Client: This site is largely leucine, isoleucine and other nonpolar side chains on helices, with a few charged residues among them. How does a binder cover such an oily surface and still accommodate the charges?

Consultant: That is the problem posed by this metal-binding protein from an Archaeoglobales archaeon. All structures and changes in binding here are predictions, not measurements.

Client: The target sequence is: MHKGEIIWLHVILFKIRKMLETCRFTGKYFQLYDKLSVFPSHIHKRKVDHKKAIFILCLGILEVLHEKPMIVTECGSINLSEIIDLSSQVRFI

The starting design, an 89-residue minibinder, is: MAAESLEEFGRLLLRIMAEAAREGFEVLEEEAEEGDEEARRAVRRLYRRFLRRVERLEEAVARAYRGESGRAARSWRALLRRLRRAPRQ

Structure prediction before any mutation:
Amino acid sequence: MHKGEIIWLHVILFKIRKMLETCRFTGKYFQLYDKLSVFPSHIHKRKVDHKKAIFILCLGILEVLHEKPMIVTECGSINLSEIIDLSSQVRFI
Amino acid sequence: MAAESLEEFGRLLLRIMAEAAREGFEVLEEEAEEGDEEARRAVRRLYRRFLRRVERLEEAVARAYRGESGRAARSWRALLRRLRRAPRQ
Repeated sequence: MHKGEIIWLHVILFKIRKMLETCRFTGKYFQLYDKLSVFPSHIHKRKVDHKKAIFILCLGILEVLHEKPMIVTECGSINLSEIIDLSSQVRFI
Repeated sequence: MAAESLEEFGRLLLRIMAEAAREGFEVLEEEAEEGDEEARRAVRRLYRRFLRRVERLEEAVARAYRGESGRAARSWRALLRRLRRAPRQ
């Protein structure tokens, strides 16, 4: 994948994290991701930095969903249409 | 409504995470090859943990949707097959 596609994937995953965070969970599910300090807006950082960040971000999202599997149905802040719109701009999705 | 949203979200999340996990794992694997045996083991443990979390999520989604969960569970299992499997034992 090209760097632009990786950053866009990073944006999507970061948006999912933000939606989950508004659902009032507690815990340190994204502590490792935050320590990496590679965010989607850091377009100057290397493609490999973003690739590592998106894997660690995925782990955090999975930890949230593992502990709260019904969060999507119980939390009204999940905006599925926004995620679909963002994802439609990425060919492999 | 809620059932449709969960299935659609689950399918979308599975596709997004499959690509992200594959891209990120490749980098971690390459970096671990430059390290010692302990680094390589650590990367493999992270990948196995990732796969276990996906499996547990698949089970939870299946429980949440009785009739619909059969389709959702098949979607999660298909994603697991597309993610890179752990190296042969």

Phe50His in the binder: keep or toss?

Consultant: Toss; predicted binding worsens. Phe50, on the binder's second helix, lies against the target's Phe55, Leu59 and Leu62. With histidine, no reliable bound arrangement emerges. A smaller, polar ring probably suits that greasy patch poorly.

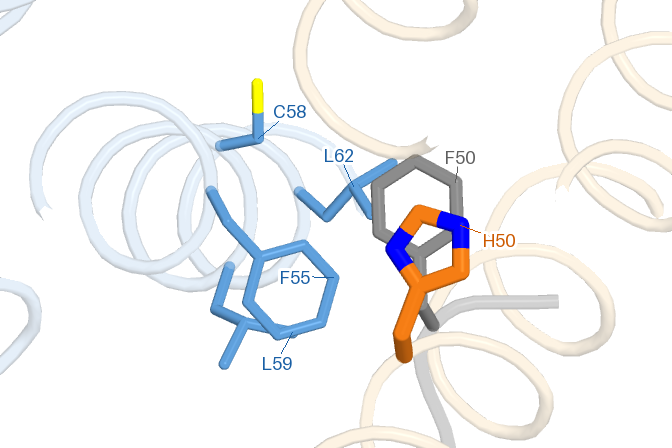
Phe50His near the target's Phe55, Leu59 and Leu62, with the old side chain gray, the new one orange and target residues blue. Here and below, any dashes link polar atoms that lie close in one sampled model; the text goes by what most predictions agree on, which may be fewer bonds.

Client: If Leu57Tyr were the only difference from the starting design, would binding remain the same?

Consultant: Yes, it is predicted to stay about level. Either side chain on this second-helix position rests on the target's Leu65. The binder's Leu6 picks up the target's Met70, but to no clear benefit, so leucine stays.

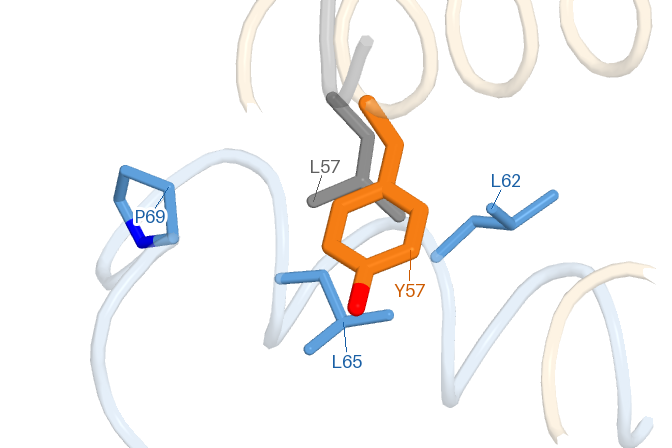
Leu57Tyr beside the target's Leu62, Leu65 and Pro69.

Client: Say we engineer Val27Ile into the binder. Gain, loss or no real change?

Consultant: No real change is predicted, and valine stays. Both residues reach from the first helix to the target's Val48, Lys51 and Lys52, so the extra carbon finds no new partner. Farther along that helix, one contact forms and a few others lapse.

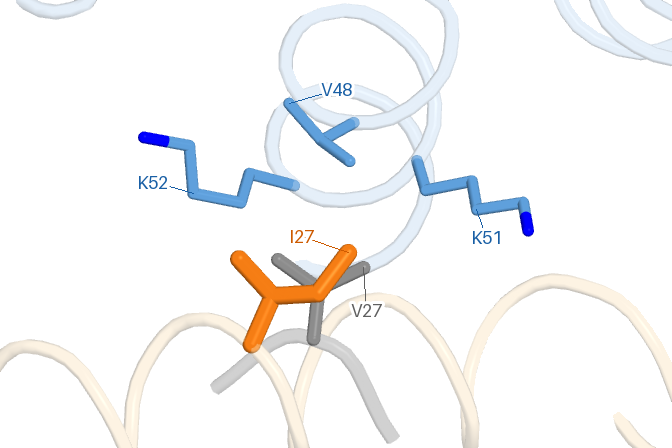
Val27Ile with the target's Val48, Lys51 and Lys52.

Client: Is Phe25Leu one to keep or toss?

Consultant: Keep; modelled binding improves. Phe25, on the first helix, only grazes the target's Phe55, whereas leucine settles against it. The smaller, branched side chain may fit beside that ring more easily while staying nonpolar. This variant becomes the current lead.

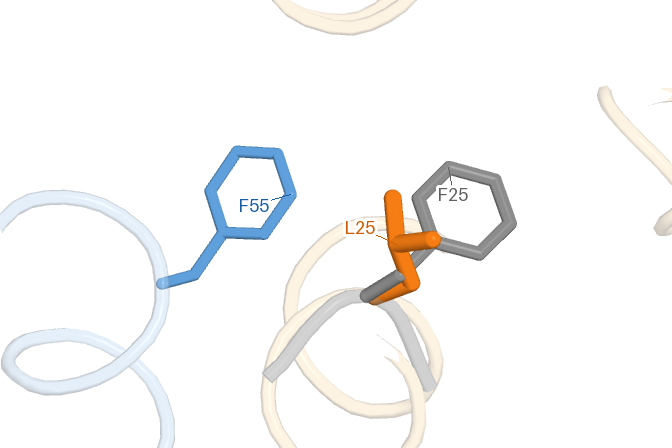
Phe25Leu next to the target's Phe55.

Client: Would binding hold steady if the current lead differed only by Leu13Gly?

Consultant: No, it is expected to decrease. The binder's Leu13 brushes the target's Ile16 and Leu65, and glycine makes no lasting contact. The binder's Leu57 also leaves the target's Leu62, although Ala2 and Ala60 gain contacts. Glycine probably leaves a gap and loosens the first helix, so leucine stays.

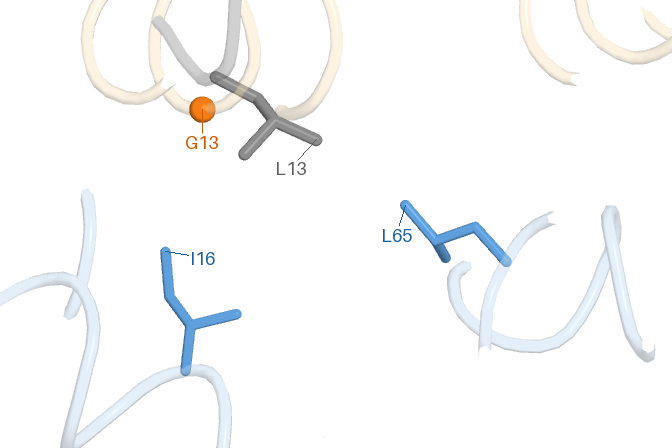
Leu13Gly near the target's Ile16 and Leu65.

Client: Say we put Phe50His into the design that now carries Leu25. Gain, loss or neither?

Consultant: A large predicted loss. Phenylalanine still spans the target's Phe55, Leu59 and Leu62, and histidine again leaves no trustworthy picture of the complex. Burying its ring nitrogens without hydrogen-bond partners is a plausible cost in both designs.

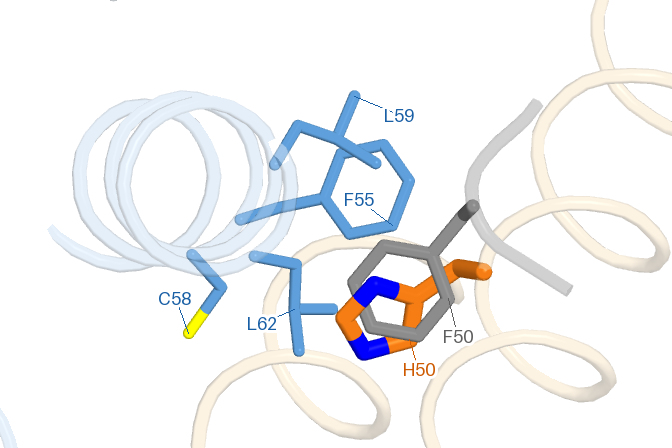
Phe50His with the target's Phe55, Cys58, Leu59 and Leu62.

Client: Do we keep or toss Arg15Phe?

Consultant: Toss; computed binding weakens. Arg15, on the first helix, lightly touches Phe92 and Ile93 at the target's tail. Phenylalanine lies more fully against both, but the binder's Leu57 loses the target's Leu62. The local contacts don't explain the decline, and they show that closer nonpolar packing need not make a better design.

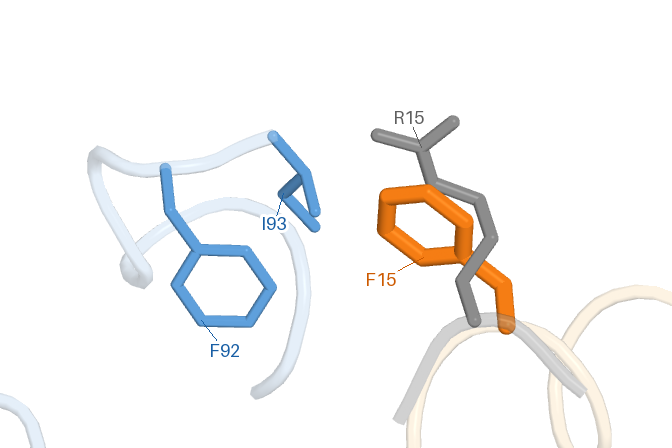
Arg15Phe beside the target's Phe92 and Ile93.

Client: With Phe50Leu as the only difference from the current lead, would binding be unchanged?

Consultant: No, the prediction is weaker binding. Leucine holds the target's Phe55 and Leu59 but misses Leu62, and the binder's Arg49 slips off Leu59. Taken with histidine, this suggests that the position needs both the reach and the nonpolar face of phenylalanine.

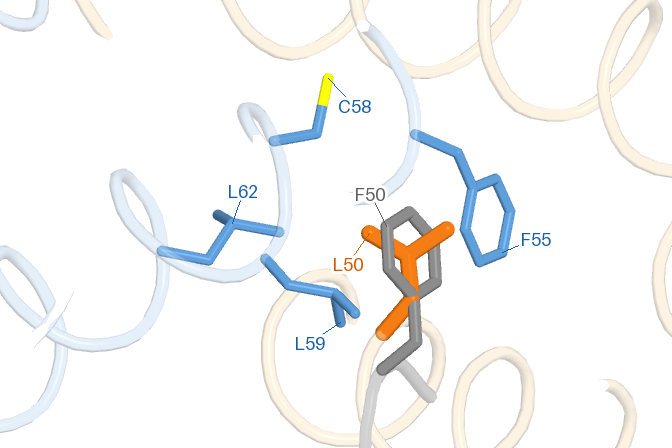
Phe50Leu among the target's Phe55, Leu59 and Leu62.

Client: Suppose we build in Leu46Thr. Gain, loss or no real change?

Consultant: A loss, as modelled. Leu46, on the second helix, skims the target's Phe55, Ile56 and Leu59, while threonine engages only Phe55. The binder's Arg49 loses both Leu59 and its salt bridge to the target's Glu63, and Arg53 trades the target's His66 for Leu59. A new contact from the binder's Tyr65 to the target's Met70 does not rescue it. The short, polar threonine may unsettle how this helix sits.

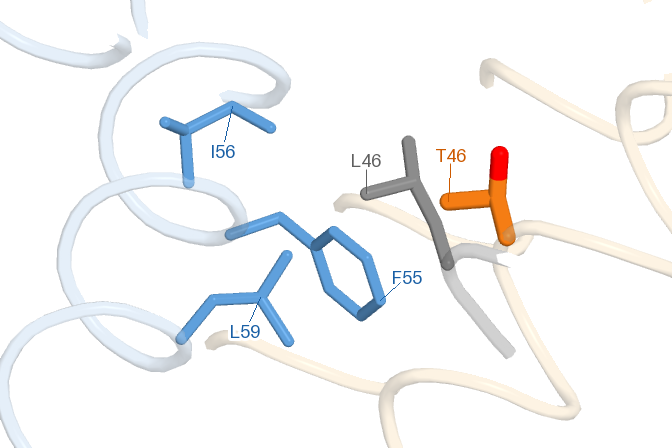
Leu46Thr near the target's Phe55, Ile56 and Leu59.

Client: What about Phe9Tyr: keep or toss?

Consultant: Toss; predicted binding falls. Phe9, on the first helix, nestles among the target's Val72, Leu80 and Ile83. Tyrosine retains the first two and loses Ile83. Its hydroxyl is probably awkward in such nonpolar surroundings.

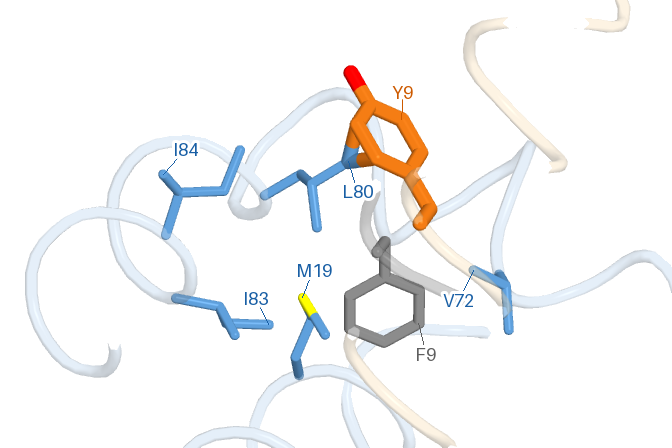
Phe9Tyr among the target's Met19, Val72, Leu80 and Ile83.

Client: If Phe9Lys were the sole change to the current lead, would binding stay the same?

Consultant: No, it is computed to drop. Lysine keeps the target's Leu80, reaches Ile84 and hydrogen-bonds to Ser81, but gives up Val72 and Ile83. The binder's Leu6 loses Val72 as well. As with tyrosine, a polar tip seems a poor exchange for a plain aromatic ring, even when it finds a partner.

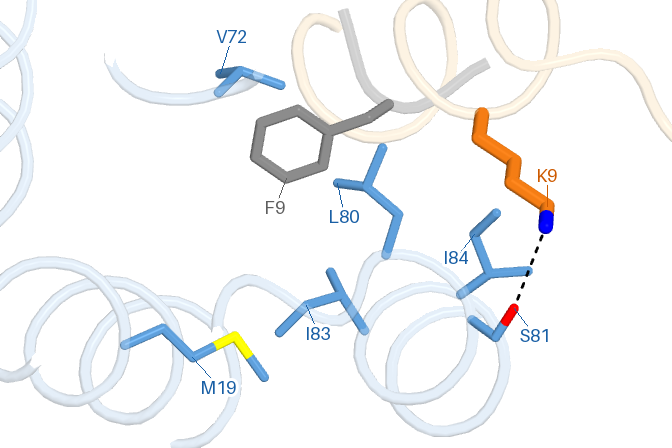
Phe9Lys with the target's Val72, Leu80, Ser81, Ile83 and Ile84.

Client: Say we make Val27Ile in the current lead, with Leu25 present. Gain, loss or no difference?

Consultant: A predicted loss. Isoleucine meets the same target residues as valine, Val48, Lys51 and Lys52, so the contacts offer no explanation. The substitution is neutral in the starting design and unfavorable here, and neither result argues for the extra bulk.

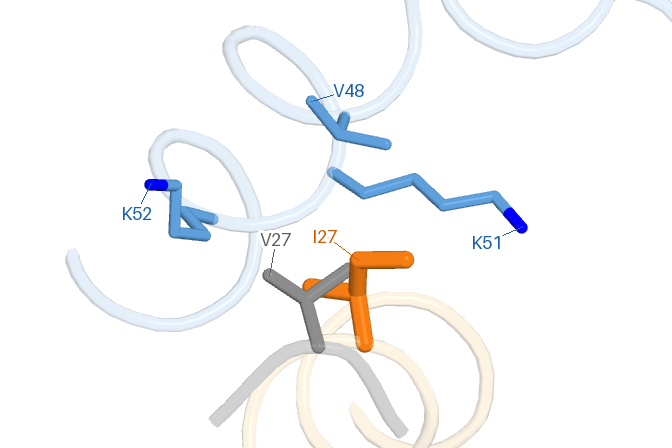
Val27Ile against the target's Val48, Lys51 and Lys52.

Client: Keep or toss Arg53Glu?

Consultant: Keep; binding is predicted to improve, making this the current lead. Arg53, on the second helix, lies along the target's Leu62, Glu63 and His66 and forms a salt bridge with Glu63. Glutamate retains Leu62 and Glu63, loses His66 and puts two negative charges close together. The binder's Leu57 also leaves the target's Leu62.

These contacts do not account for the gain. One possibility is that glutamate steadies the binder's own helix, since Arg49 and Arg56 each sit about a turn away.

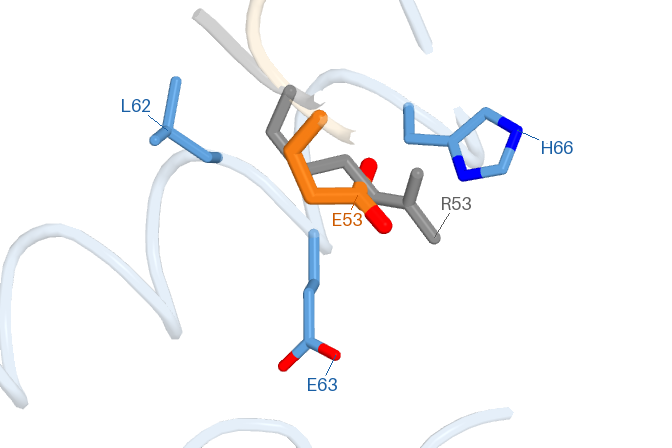
Arg53Glu beside the target's Leu62, Glu63 and His66.

Client: Would the current lead bind just as well with Glu31Leu as its only change?

Consultant: No, predicted binding drops sharply. Glu31, on the first helix, rests against the target's Lys52 and forms a salt bridge with it. Leucine cannot pair with the charge and hardly reaches that lysine. The binder's Leu28 loses Lys52 too, although Leu57 regains the target's Leu62. The charge pair probably anchors this end of the helix, so glutamate stays.

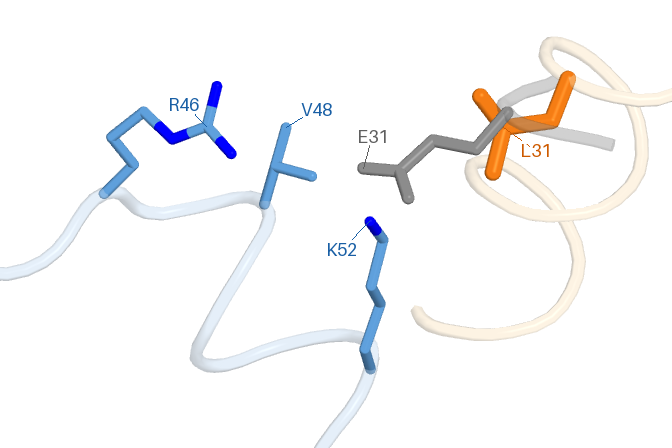
Glu31Leu near the target's Arg46, Val48 and Lys52.

Client: Suppose we introduce Leu12Val. Gain, loss or no real change?

Consultant: A modelled gain, and it carries forward into the current lead. The binder's Leu12, on the first helix, touches the target's Ile83, Ile84 and Ser87, while valine touches only Ser87. Across the interface, the binder's Arg56 gains a hydrogen bond to the target's His66. The shorter side chain may let the binder seat a little differently, though that link is an inference.

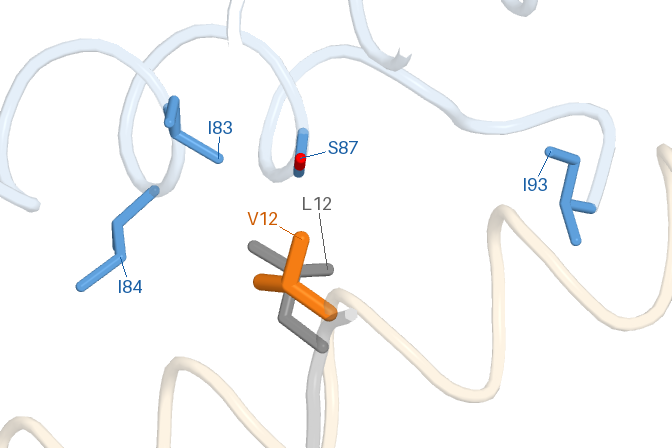
Leu12Val with the target's Ile83, Ile84, Ser87 and Ile93.

Client: Glu68Arg: keep or toss?

Consultant: Either; predicted binding is essentially unaffected, so the current lead retains glutamate. Glu68 sits in a binder loop with no persistent target contact, and arginine merely brushes the target's Met70. The binder's Phe9 loses the target's Ile16 without evident cost. This position seems too peripheral for the charge reversal to matter.

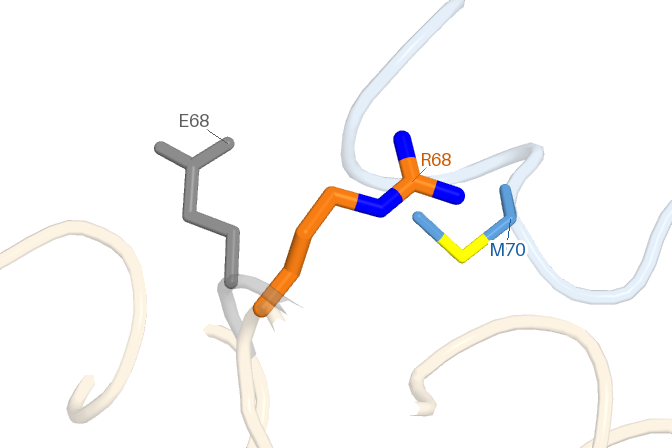
Glu68Arg near the target's Met70.

Client: If only Tyr47Arg set a variant apart from the current lead, would binding remain the same?

Consultant: No, it is expected to weaken. Neither residue at this second-helix position keeps in touch with the target, so interface contacts cannot explain it. Tyrosine may support the binder's own fold, or another arginine may be unwelcome in an already positive helix.

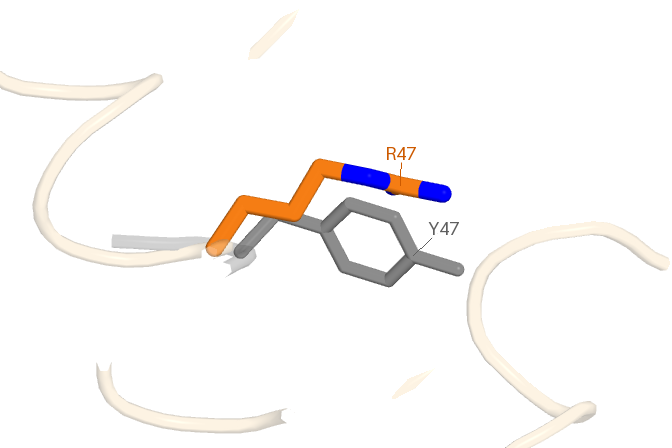
Tyr47Arg, with no target residue close enough to be drawn.

Client: Say we engineer in Val61Phe. Gain, loss or no real change?

Consultant: A loss in predicted binding. Val61, on the second helix, has no regular target partner. Phenylalanine reaches the target's Pro69, but the binder's Phe9 loses the target's Ile16. That same contact lapses harmlessly with Glu68Arg, so it is an incomplete explanation. The large ring may instead disturb the binder's own packing, and valine stays.

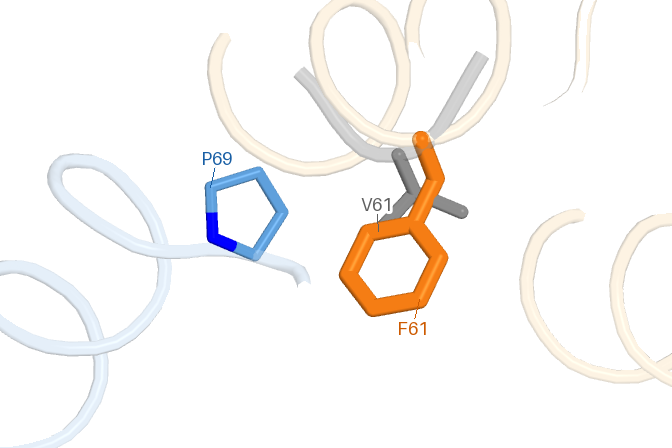
Val61Phe beside the target's Pro69.

Client: Which design is best overall?

Consultant: The one combining Leu12Val, Phe25Leu and Arg53Glu. It has a confidently modelled interface and is predicted to bind far better than the starting design.

Its sequence is: MAAESLEEFGRVLLRIMAEAAREGLEVLEEEAEEGDEEARRAVRRLYRRFLREVERLEEAVARAYRGESGRAARSWRALLRRLRRAPRQ

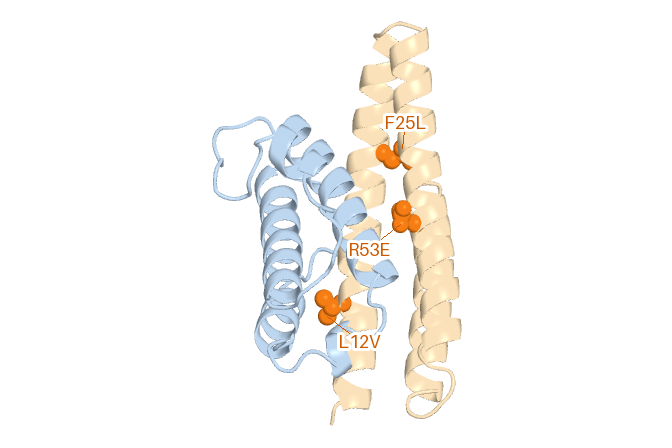
The whole final complex, with the target pale blue, the binder pale orange and side chains that differ from the start as orange spheres.

Client: So what does this target want from a binder?

Consultant: The predictions favor two helices carrying well-fitted nonpolar side chains. The binder's Phe50 spans the target's Phe55, Leu59 and Leu62, while its Phe9 meets the target's Ile16, Met19, Val72 and Leu80. Both positions prefer phenylalanine to every replacement tried. Leucine suits binder positions 13, 25 and 46, and the smaller valine suits 12, 27 and 61. The binder's Ile16, Met17 and Leu28 also pack into the interface, though no variant tests them.

Among charges, the predictions strongly favor the binder's Glu31 opposite the target's Lys52. The binder's Glu23 pairs with the target's Lys51, Arg49 with Glu63, and Arg56 hydrogen-bonds to His66. Yet position 53 does better with glutamate than with a salt-bridging arginine, so each charge pair needs judging separately.

They disfavor polar groups at binder positions 9, 46 and 50, glycine at 13, and new aromatic rings at 15 and 61, even though those rings add packing. They also favor retaining the binder's Tyr47, which appears to matter without touching the target.